# Tuning an antibody Fv against a DUF504 domain-containing protein

The surface this antibody covered on the DUF504 domain-containing protein from Thermoprotei had two parts. One was a helix presenting an arginine and a tryptophan, followed by an acidic loop. The other was a patch of strand and loop rich in tyrosine and lysine.

Target sequence: MRKGEIWNLINRIIWSDDKQSYFVIIVDRLEQSRERLISGNEIRKVHSNGLIELIDGGLIPIHRVIEIRYKDKILFTRKKSL

Starting Fv: VH: EVQLQQSGPELVQPGASVKISCKTSGYTFTNYSIHWVKQSHGKSLEWIGGIKPSDGETSYKQSFKDKATLTVDKSSSTAYMELNSLTSEDSAVYYCATFPGKYWGQGTLVTVSA VL: DILLTQSPAILSVSPGERVSFSCRASQSVLYDIHWFQQRINGSPRLLIEYADLLHSGIPSRFSGSGSGTDFTLTINSVESEDIADYYCQQFWSNSATFGSGTKLEIK

Modelled complex:
Amino acid sequence: MRKGEIWNLINRIIWSDDKQSYFVIIVDRLEQSRERLISGNEIRKVHSNGLIELIDGGLIPIHRVIEIRYKDKILFTRKKSL
Amino acid sequence: EVQLQQSGPELVQPGASVKISCKTSGYTFTNYSIHWVKQSHGKSLEWIGGIKPSDGETSYKQSFKDKATLTVDKSSSTAYMELNSLTSEDSAVYYCATFPGKYWGQGTLVTVSA
Amino acid sequence: DILLTQSPAILSVSPGERVSFSCRASQSVLYDIHWFQQRINGSPRLLIEYADLLHSGIPSRFSGSGSGTDFTLTINSVESEDIADYYCQQFWSNSATFGSGTKLEIK
């Protein structure tokens, strides 16, 4: 199950000294499969119920995460390469 | 420029407690967690724990949960580690660092002697 | 806890030689291995992040590789300033550990 990998990486961002170099890509279902890019600086914490809390108070279910990057390195992805 | 400035060396007796400070500057204190690392003479680095200054959340290595207490003072941008019930096994250099390790303090020598 | 095993304990090489440091994790940490240099009387210095990303300001003779459980730090052409202890570190499950370290000596 890849939920544990996403959990570990989000917590890694939260505790990191280089949050601005992380990017989390989610699917925004309200905007018809649009991808939304979240900087690591926007993440406040991840809750035990599987919600990512942003600095502005927004809540994002962890299952919406499709990719996590550190700089140019892909640490996690559900995307298929062409 | 980011700096982590630690308090000076401590010479203490067994059974006493010591509180080490780590004053930060050059960044917004609540943006990065502060972690503490032990290094006994001639030995490896050992992670003790970390604290998020924004909300005070802590994480400890299991073996240090009863030995170390991590706190912060936001008004002075300073992190603290208190070590209790000191024994000779606690003699070491202790570092504060941002994590995973971009910035480190200069280290604080703690010597526990009879 | 995740155990990191570094081998060998001591590497002794001549200037200009290629040297490799080994770090093995007791369970998969994906890419979550970071490498540090510590010179005598100095604080640790970050070299490599996430197994293979060279940290800003670190000489290009340093490189890293690996994923999962087996990781390697390489110095392509050793220089005298590289005399130091080298540590690997992981923080995979919000519980950091360091390897036991490898001491680099220059003949």
């Amino acid at each position: 199950m890849r939920k544990g990998e996403i959990w570990n990486l989000i917590n890694r961002i939260i505790w990191s000294d280089d949050k601005q170099s992380y990017f989390v890509i989610i699917v925004d279902r309200l905007e018809q499969s649009r991808e939304r890019l979240i900087s690591g600086n926007e993440i406040r914490k991840v809750h035990s119920n599987g919600l990512i809390e942003l600095i502005d108070g927004g809540l994002i279910p962890i299952h919406r995460v499709i990719e996590i990057r550190y700089k140019d390195k892909i640490l996690f992805t559900r995307k298929k390469s062409l | 420029e980011v700096q982590l400035q630690q308090s000076g060396p401590e010479l203490v007796q067994p059974g006493a407690s010591v509180k080490i400070s780590c004053k930060t500057s050059g960044y917004t204190f609540t943006n990065y967690s502060i972690h503490w690392v032990k290094q006994s003479h001639g030995k490896s680095l050992e992670w003790i724990g970390g604290i998020k200054p924004s909300d005070g959340e802590t994480s400890y290595k299991q073996s240090f949960k009863d030995k170390a207490t991590l706190t912060v003072d936001k008004s002075s941008s300073t992190a603290y580690m208190e070590l209790n019930s000191l024994t000779s096994e606690d003699s070491a250099v202790y570092y504060c660092a941002t994590f995973p390790g971009k910035y480190w303090g200069q280290g604080t020598l703690v010597t526990v002697s009879a | 806890d995740i155990l990191l095993t570094q081998s060998p304990a001591i590497l002794s090489v001549s200037p200009g030689e290629r040297v490799s440091f080994s770090c093995r994790a007791s369970q998969s940490v994906l890419y979550d291995i970071h490498w540090f240099q510590q010179r005598i009387n100095g604080s640790p210095r970050l070299l490599i992040e996430y197994a293979d990303l060279l940290h800003s300001g670190i000489p290009s003779r340093f490189s890293g590789s690996g994923s999962g459980t087996d990781f390697t730090l390489t110095i392509n052409s050793v220089e005298s300033e590289d005399i130091a202890d080298y540590y690997c570190q992981q923080f995979w499950s919000n519980s950091a550990t360091f390897g036991s370290g490898t001491k680099l000596e220059i003949k």

All structures, and every verdict on whether a change strengthened, weakened or maintained binding, came from computation rather than measurement. Binder residues carry H: (heavy) or L: (light), target residues have no prefix, and numbering is sequential along each chain.

## H:H35W/H:P100H/L:D32L/L:Y50I

This mutant was predicted to be damaging. L:Asp32 had formed a salt bridge with Arg12, whereas the uncharged leucine rested against Leu9. Isoleucine at L:50 still reached Tyr70 and Lys73 but lost Leu75 and the hydrogen bond to Tyr22. H:Trp35 gave up the histidine's contact with Trp15, and a new contact between H:His100 and Ser16 apparently could not compensate.

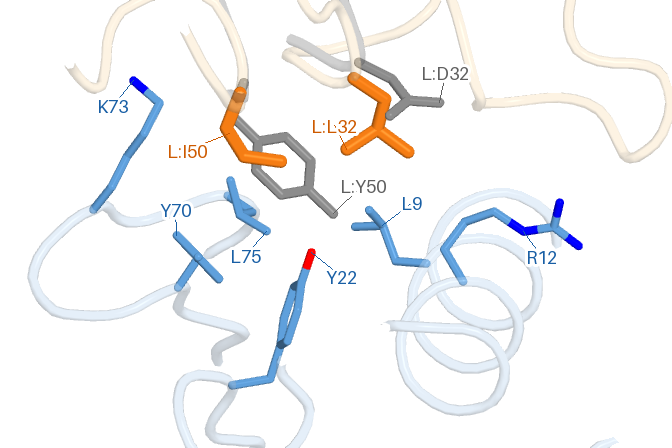
L:Y50I and L:D32L, with old side chains in gray, new ones in orange, and target residues including Arg12, Tyr22 and Tyr70 in blue. In every panel, a dashed line is a polar contact in that particular model; the discussion ignores those that don't recur across predictions.

## H:I51L/H:E57R/L:L30G/L:W92P

Predicted affinity decreased sharply with these replacements. No reliable binding geometry emerged, leaving only the old contacts as clues. L:Trp92 had covered Glu5, Asn8 and Leu9, L:Leu30 had touched Glu5, and H:Glu57 had lain against Trp15. Proline and glycine probably removed much of the surface that held the helix.

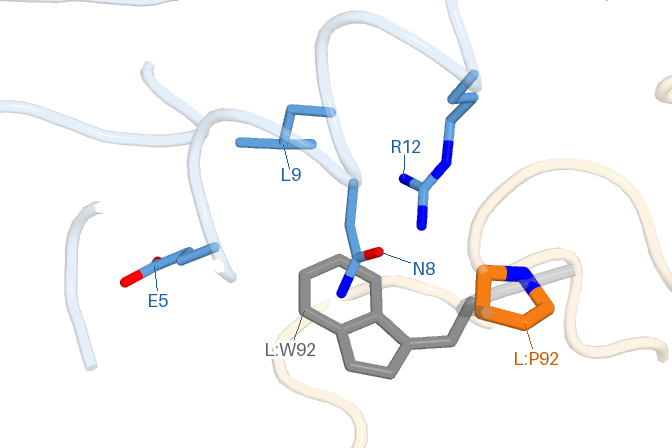
L:W92P beside Glu5, Asn8, Leu9 and Arg12.

## H:F99L/H:G101I/L:E49D

The mutant was expected to be a weaker binder. L:Asp49 kept the hydrogen bond to Tyr70 but lost the salt bridge to Lys71, plausibly because aspartate is one carbon shorter than glutamate. H:Leu99 preserved the backbone hydrogen bond with Asp17, while H:Ile101 found no lasting partner. The individual effects could not be separated.

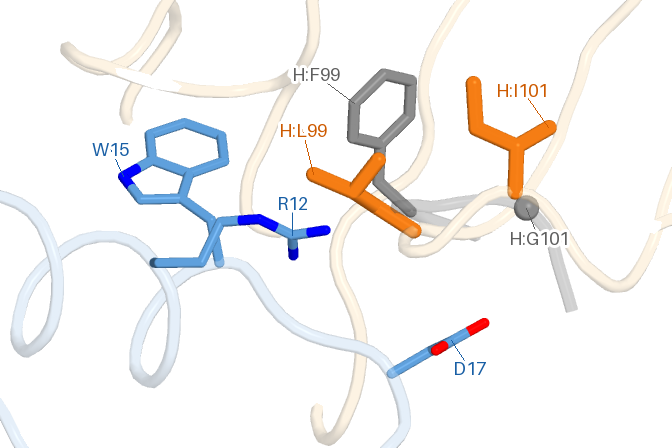
H:F99L and H:G101I with Arg12, Trp15 and Asp17.

## H:S33V/H:T98N/L:L30K/L:Y50M

Together, these replacements were expected to hurt. L:Lys30 gained a salt bridge to Glu5, but three hydrogen bonds disappeared: H:Ser33 to the Trp15 backbone, H:Thr98 to Asp17, and L:Tyr50 to Tyr22. The new side chains touched the same partners, and H:His35 picked up a bond to the Trp15 backbone. The result suggested that packing was an incomplete substitute for well-placed hydroxyl groups.

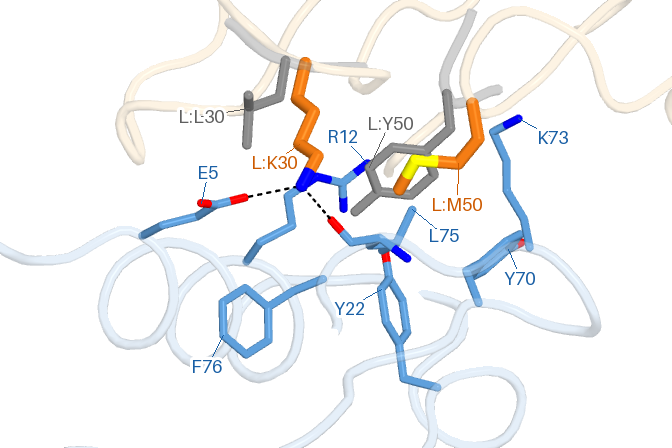
L:Y50M and L:L30K with target residues including Glu5, Tyr22 and Tyr70.

## H:Y32H/H:H35F/H:K52Y/H:F99K

Predicted affinity was far lower for this mutant, which could not be placed on the target with confidence. In the parent sequence, H:His35 and H:Lys52 had both contacted Trp15, while H:Tyr32 and H:Phe99 had engaged Asp17. Altering the surroundings of both target residues at once may have undermined the heavy chain's grip.

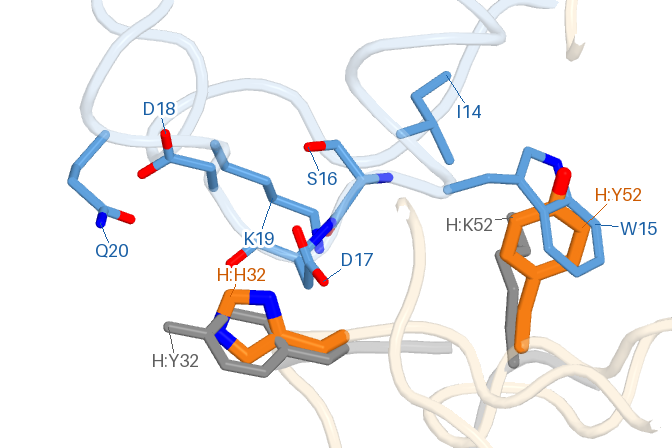
H:K52Y and H:Y32H, laid onto the parent's pose, near Ile14, Trp15 and Asp17.

## H:F99L/H:K102R/L:L53I

This combination was predicted to be advantageous and became the parent sequence. H:Leu99 kept its backbone bond with Asp17 and now also nestled against Arg12 and Trp15. H:Arg102 retained the lysine's salt bridge to Asp18, adding packing there and a hydrogen bond to the Asp17 backbone. Arginine's broad guanidinium group offers several donors, which probably suited this acidic loop. L:Ile53 touched Tyr70 and Lys73 just as leucine had. H:F99L had also appeared in a mutant with lower predicted affinity, so it did not guarantee a gain.

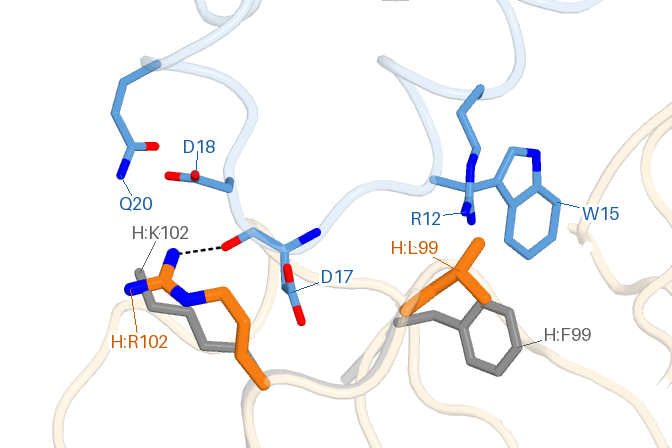
H:K102R and H:F99L with Arg12, Trp15, Asp17 and Asp18.

## H:N31K/H:Y32G/L:V29I/L:N94G

Predicted affinity increased, and all four replacements were carried into the parent sequence. The contacts did not readily explain why. H:Asn31 had made a backbone hydrogen bond to Lys19, H:Tyr32 had leaned on Asp17, and L:Asn94 had hydrogen-bonded to Trp15, yet their successors only grazed the target. Neither residue at L:29 made steady contact. H:Arg102 exchanged its bond to the Asp17 backbone for one to Tyr70, so the loops may have settled differently.

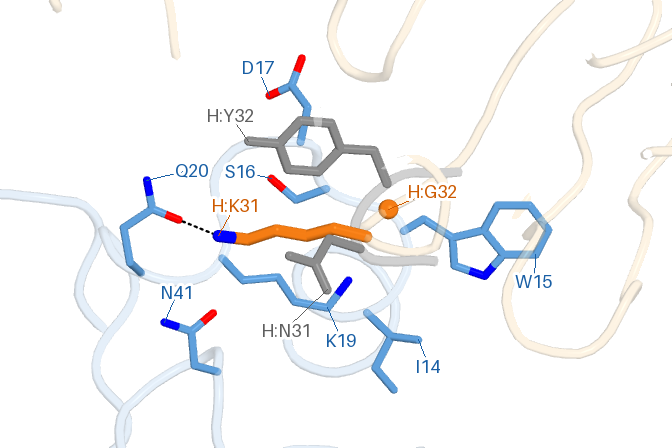
H:Y32G and H:N31K near Trp15, Asp17, Lys19 and Asn41.

## H:Y27S/H:L99D/L:D32E

These replacements were predicted to be tolerated, with no clear gain, and were not kept. H:Asp99 traded leucine's packing against Arg12 and Trp15 for a salt bridge to Arg12 and a hydrogen bond to Ser16, but brought its negative charge close to Asp17. L:Glu32 maintained the salt bridge to Arg12, while H:Ser27 lost the tyrosine's contact with Asp17. Gains and losses may have roughly cancelled.

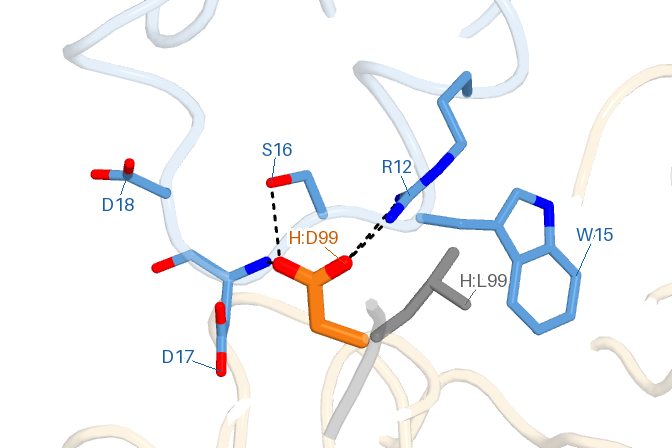
H:L99D among Arg12, Trp15, Ser16, Asp17 and Asp18.

## L:I33V/L:S93G/L:S95T

Predicted affinity was essentially unchanged, and the parent sequence stayed as it was. L:33 and L:95 had no persistent target contact before or after their conservative replacements. L:Gly93 gained a backbone hydrogen bond to Asn8, which serine had only brushed, without evident benefit to the mutant.

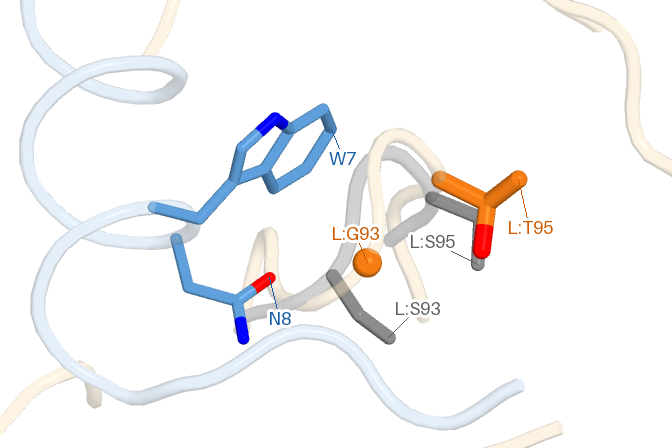
L:S93G and L:S95T with Trp7 and Asn8.

## H:Y27N/L:Y31W/L:E49V/L:D52S

This set was expected to hurt badly. Two salt bridges vanished, L:Glu49 to Lys71 and L:Asp52 to Lys73. L:Trp31 kept the tyrosine's contact with Lys73 but not Leu75, and H:Asn27 no longer reached Asp17. Since losing H:Tyr27 had been tolerated in another mutant, the light-chain changes facing the lysines were the likelier cause.

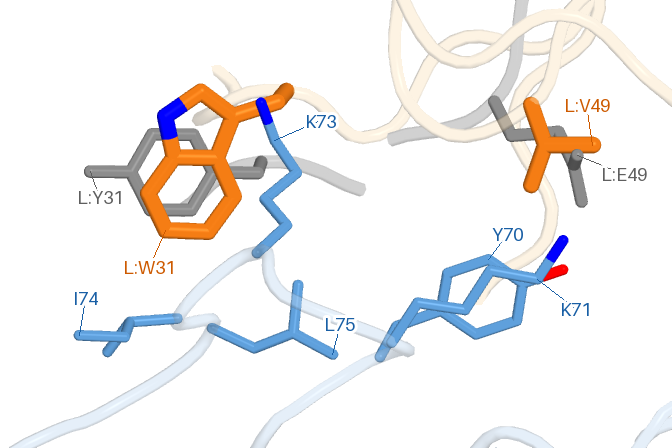
L:Y31W and L:E49V beside Tyr70, Lys71, Lys73 and Leu75.

## H:Y27R/H:K31N/H:S33V

A weaker binder was expected from this trio. Restoring H:Asn31 recovered the backbone hydrogen bond to Lys19, but H:Arg27 lost contact with Asp17, and H:Leu99 no longer packed against Arg12 or Trp15. H:Val33 lacked the hydroxyl that had bonded to the Trp15 backbone. Both mutants carrying this valine fell behind, hinting at a preference for serine, though neither isolated it.

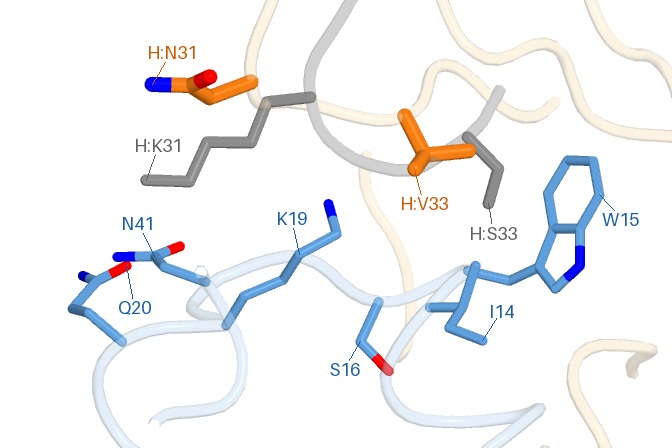
H:S33V and H:K31N with target residues including Trp15 and Lys19.

## H:G32N/H:L99F/L:S93G

Here predicted affinity was lower, for reasons the contacts left unclear. H:Asn32 added packing against Asp17, H:Phe99 kept all of leucine's partners, and L:Gly93 again bonded to Asn8. Because L:S93G had been part of a tolerated mutant, the extra bulk at H:32 or H:99 was the more plausible problem.

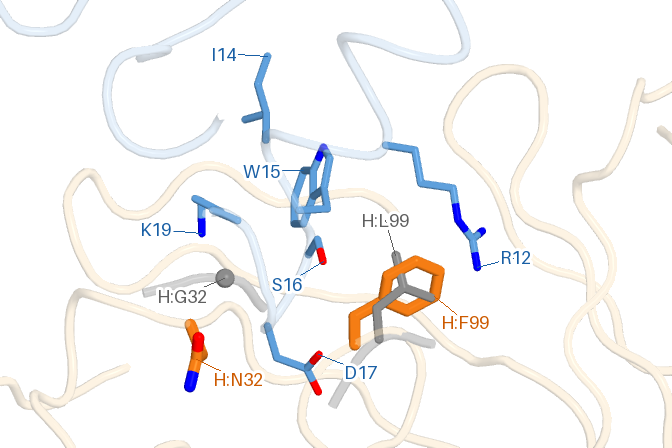
H:L99F and H:G32N near Arg12, Trp15 and Asp17.

## H:S33W/H:L99W/L:Y50F/L:I53Y

These aromatic replacements were predicted to be severely damaging. Both new tryptophans touched Trp15, but H:His35 and H:Lys52 lost their contacts with it, suggesting crowding. H:Trp99 also lost leucine's contact with Arg12. L:Phe50 retained its packing without the hydrogen bond to Tyr22, and L:Tyr53 left Tyr70 for Lys71 and a hydrogen bond to Asp72.

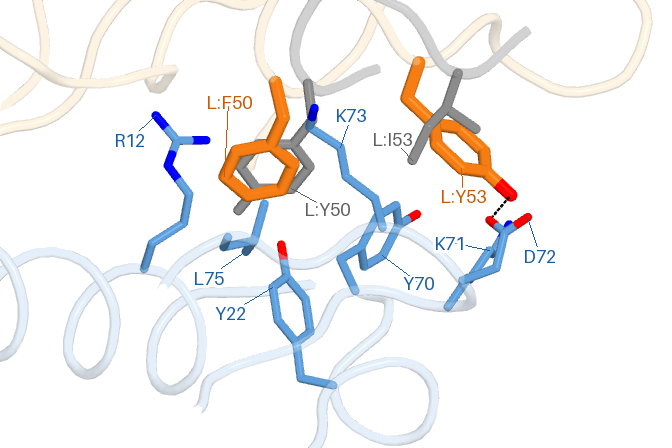
L:Y50F and L:I53Y with Tyr22, Tyr70, Lys71, Asp72 and Lys73.

## H:G50H/H:Y103L/L:Y50D

Predicted affinity decreased steeply. L:Tyr50 had spanned Tyr22, Tyr70, Lys73 and Leu75, whereas aspartate managed only a backbone hydrogen bond to Lys73. The neighboring salt bridge from L:Glu49 to Lys71 also broke. A small acid seemed a poor substitute for the ring, despite the nearby lysines. Meanwhile H:His50 packed against Trp15 as H:His35 let go, and H:Leu103 lost a marginal contact with Asp17.

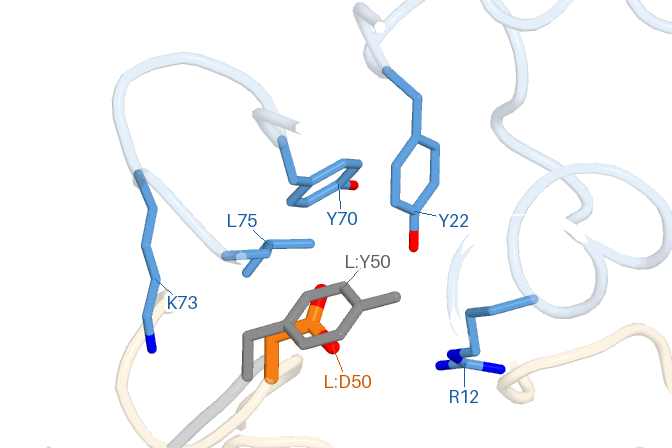
L:Y50D with Arg12, Tyr22, Tyr70, Lys73 and Leu75.

## H:T28D/L:Y31D/L:D32E/L:S95T

This mutant was expected to be a much weaker binder. L:Asp31 gained a salt bridge to Lys73 but surrendered the tyrosine's packing against Leu75. L:Glu32 still paired with Arg12, and neither H:28 nor L:95 made lasting contact. As L:D32E and L:S95T had each appeared in tolerated mutants, losing the ring at L:31 was the likeliest cause, although H:T28D could not be excluded.

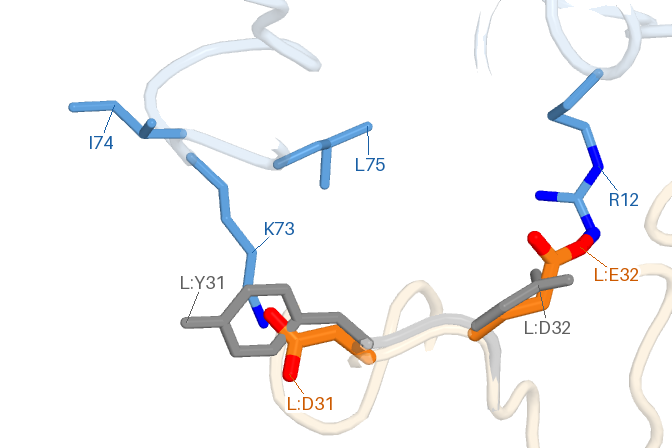
L:Y31D and L:D32E beside Arg12, Lys73, Ile74 and Leu75.

## The resulting design and what the target wanted

The best design overall carried H:N31K/H:Y32G/H:F99L/H:K102R/L:V29I/L:L53I/L:N94G. Its predicted affinity was far higher than that of the starting Fv, and its interface was modelled with confidence.

Final Fv: VH: EVQLQQSGPELVQPGASVKISCKTSGYTFTKGSIHWVKQSHGKSLEWIGGIKPSDGETSYKQSFKDKATLTVDKSSSTAYMELNSLTSEDSAVYYCATLPGRYWGQGTLVTVSA VL: DILLTQSPAILSVSPGERVSFSCRASQSILYDIHWFQQRINGSPRLLIEYADILHSGIPSRFSGSGSGTDFTLTINSVESEDIADYYCQQFWSGSATFGSGTKLEIK

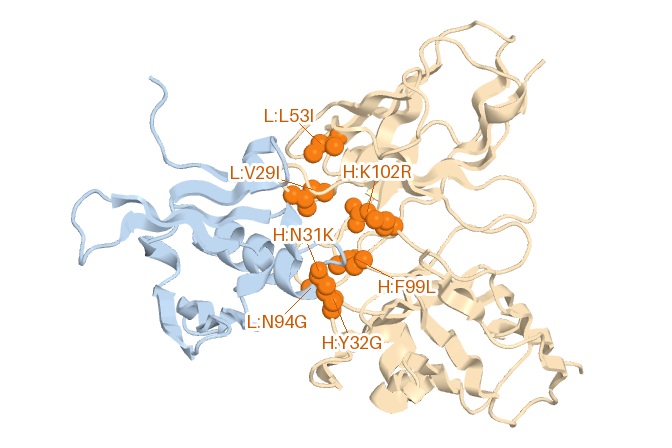
The whole final complex, with the target in pale blue, the binder in pale orange, and side chains that differ from the start as orange spheres.

Replacements always came in groups, so the preferences at individual positions remained inferences. Around Trp15, the predictions favored a small hydrogen-bonding residue at H:33, supported by H:His35, H:Lys52, H:Glu57 and L:Phe91. Along the rest of the helix, they favored an acid at L:32 for Arg12 and the broad ring of L:Trp92 over Glu5, Asn8 and Leu9. The acidic loop was best served by H:Thr98 and H:Arg102, with glycine at H:32 and leucine at H:99, where aspartate was also tolerated.

On the tyrosine- and lysine-rich patch, the predictions favored tyrosines at L:31 and L:50, an aliphatic residue at L:53, and the acids L:Glu49 and L:Asp52 opposite Lys71 and Lys73. They argued against adding bulky rings around Trp15, removing hydrogen-bonding hydroxyls, shortening or neutralizing those acids, and trading either tyrosine's broad packing for a charge.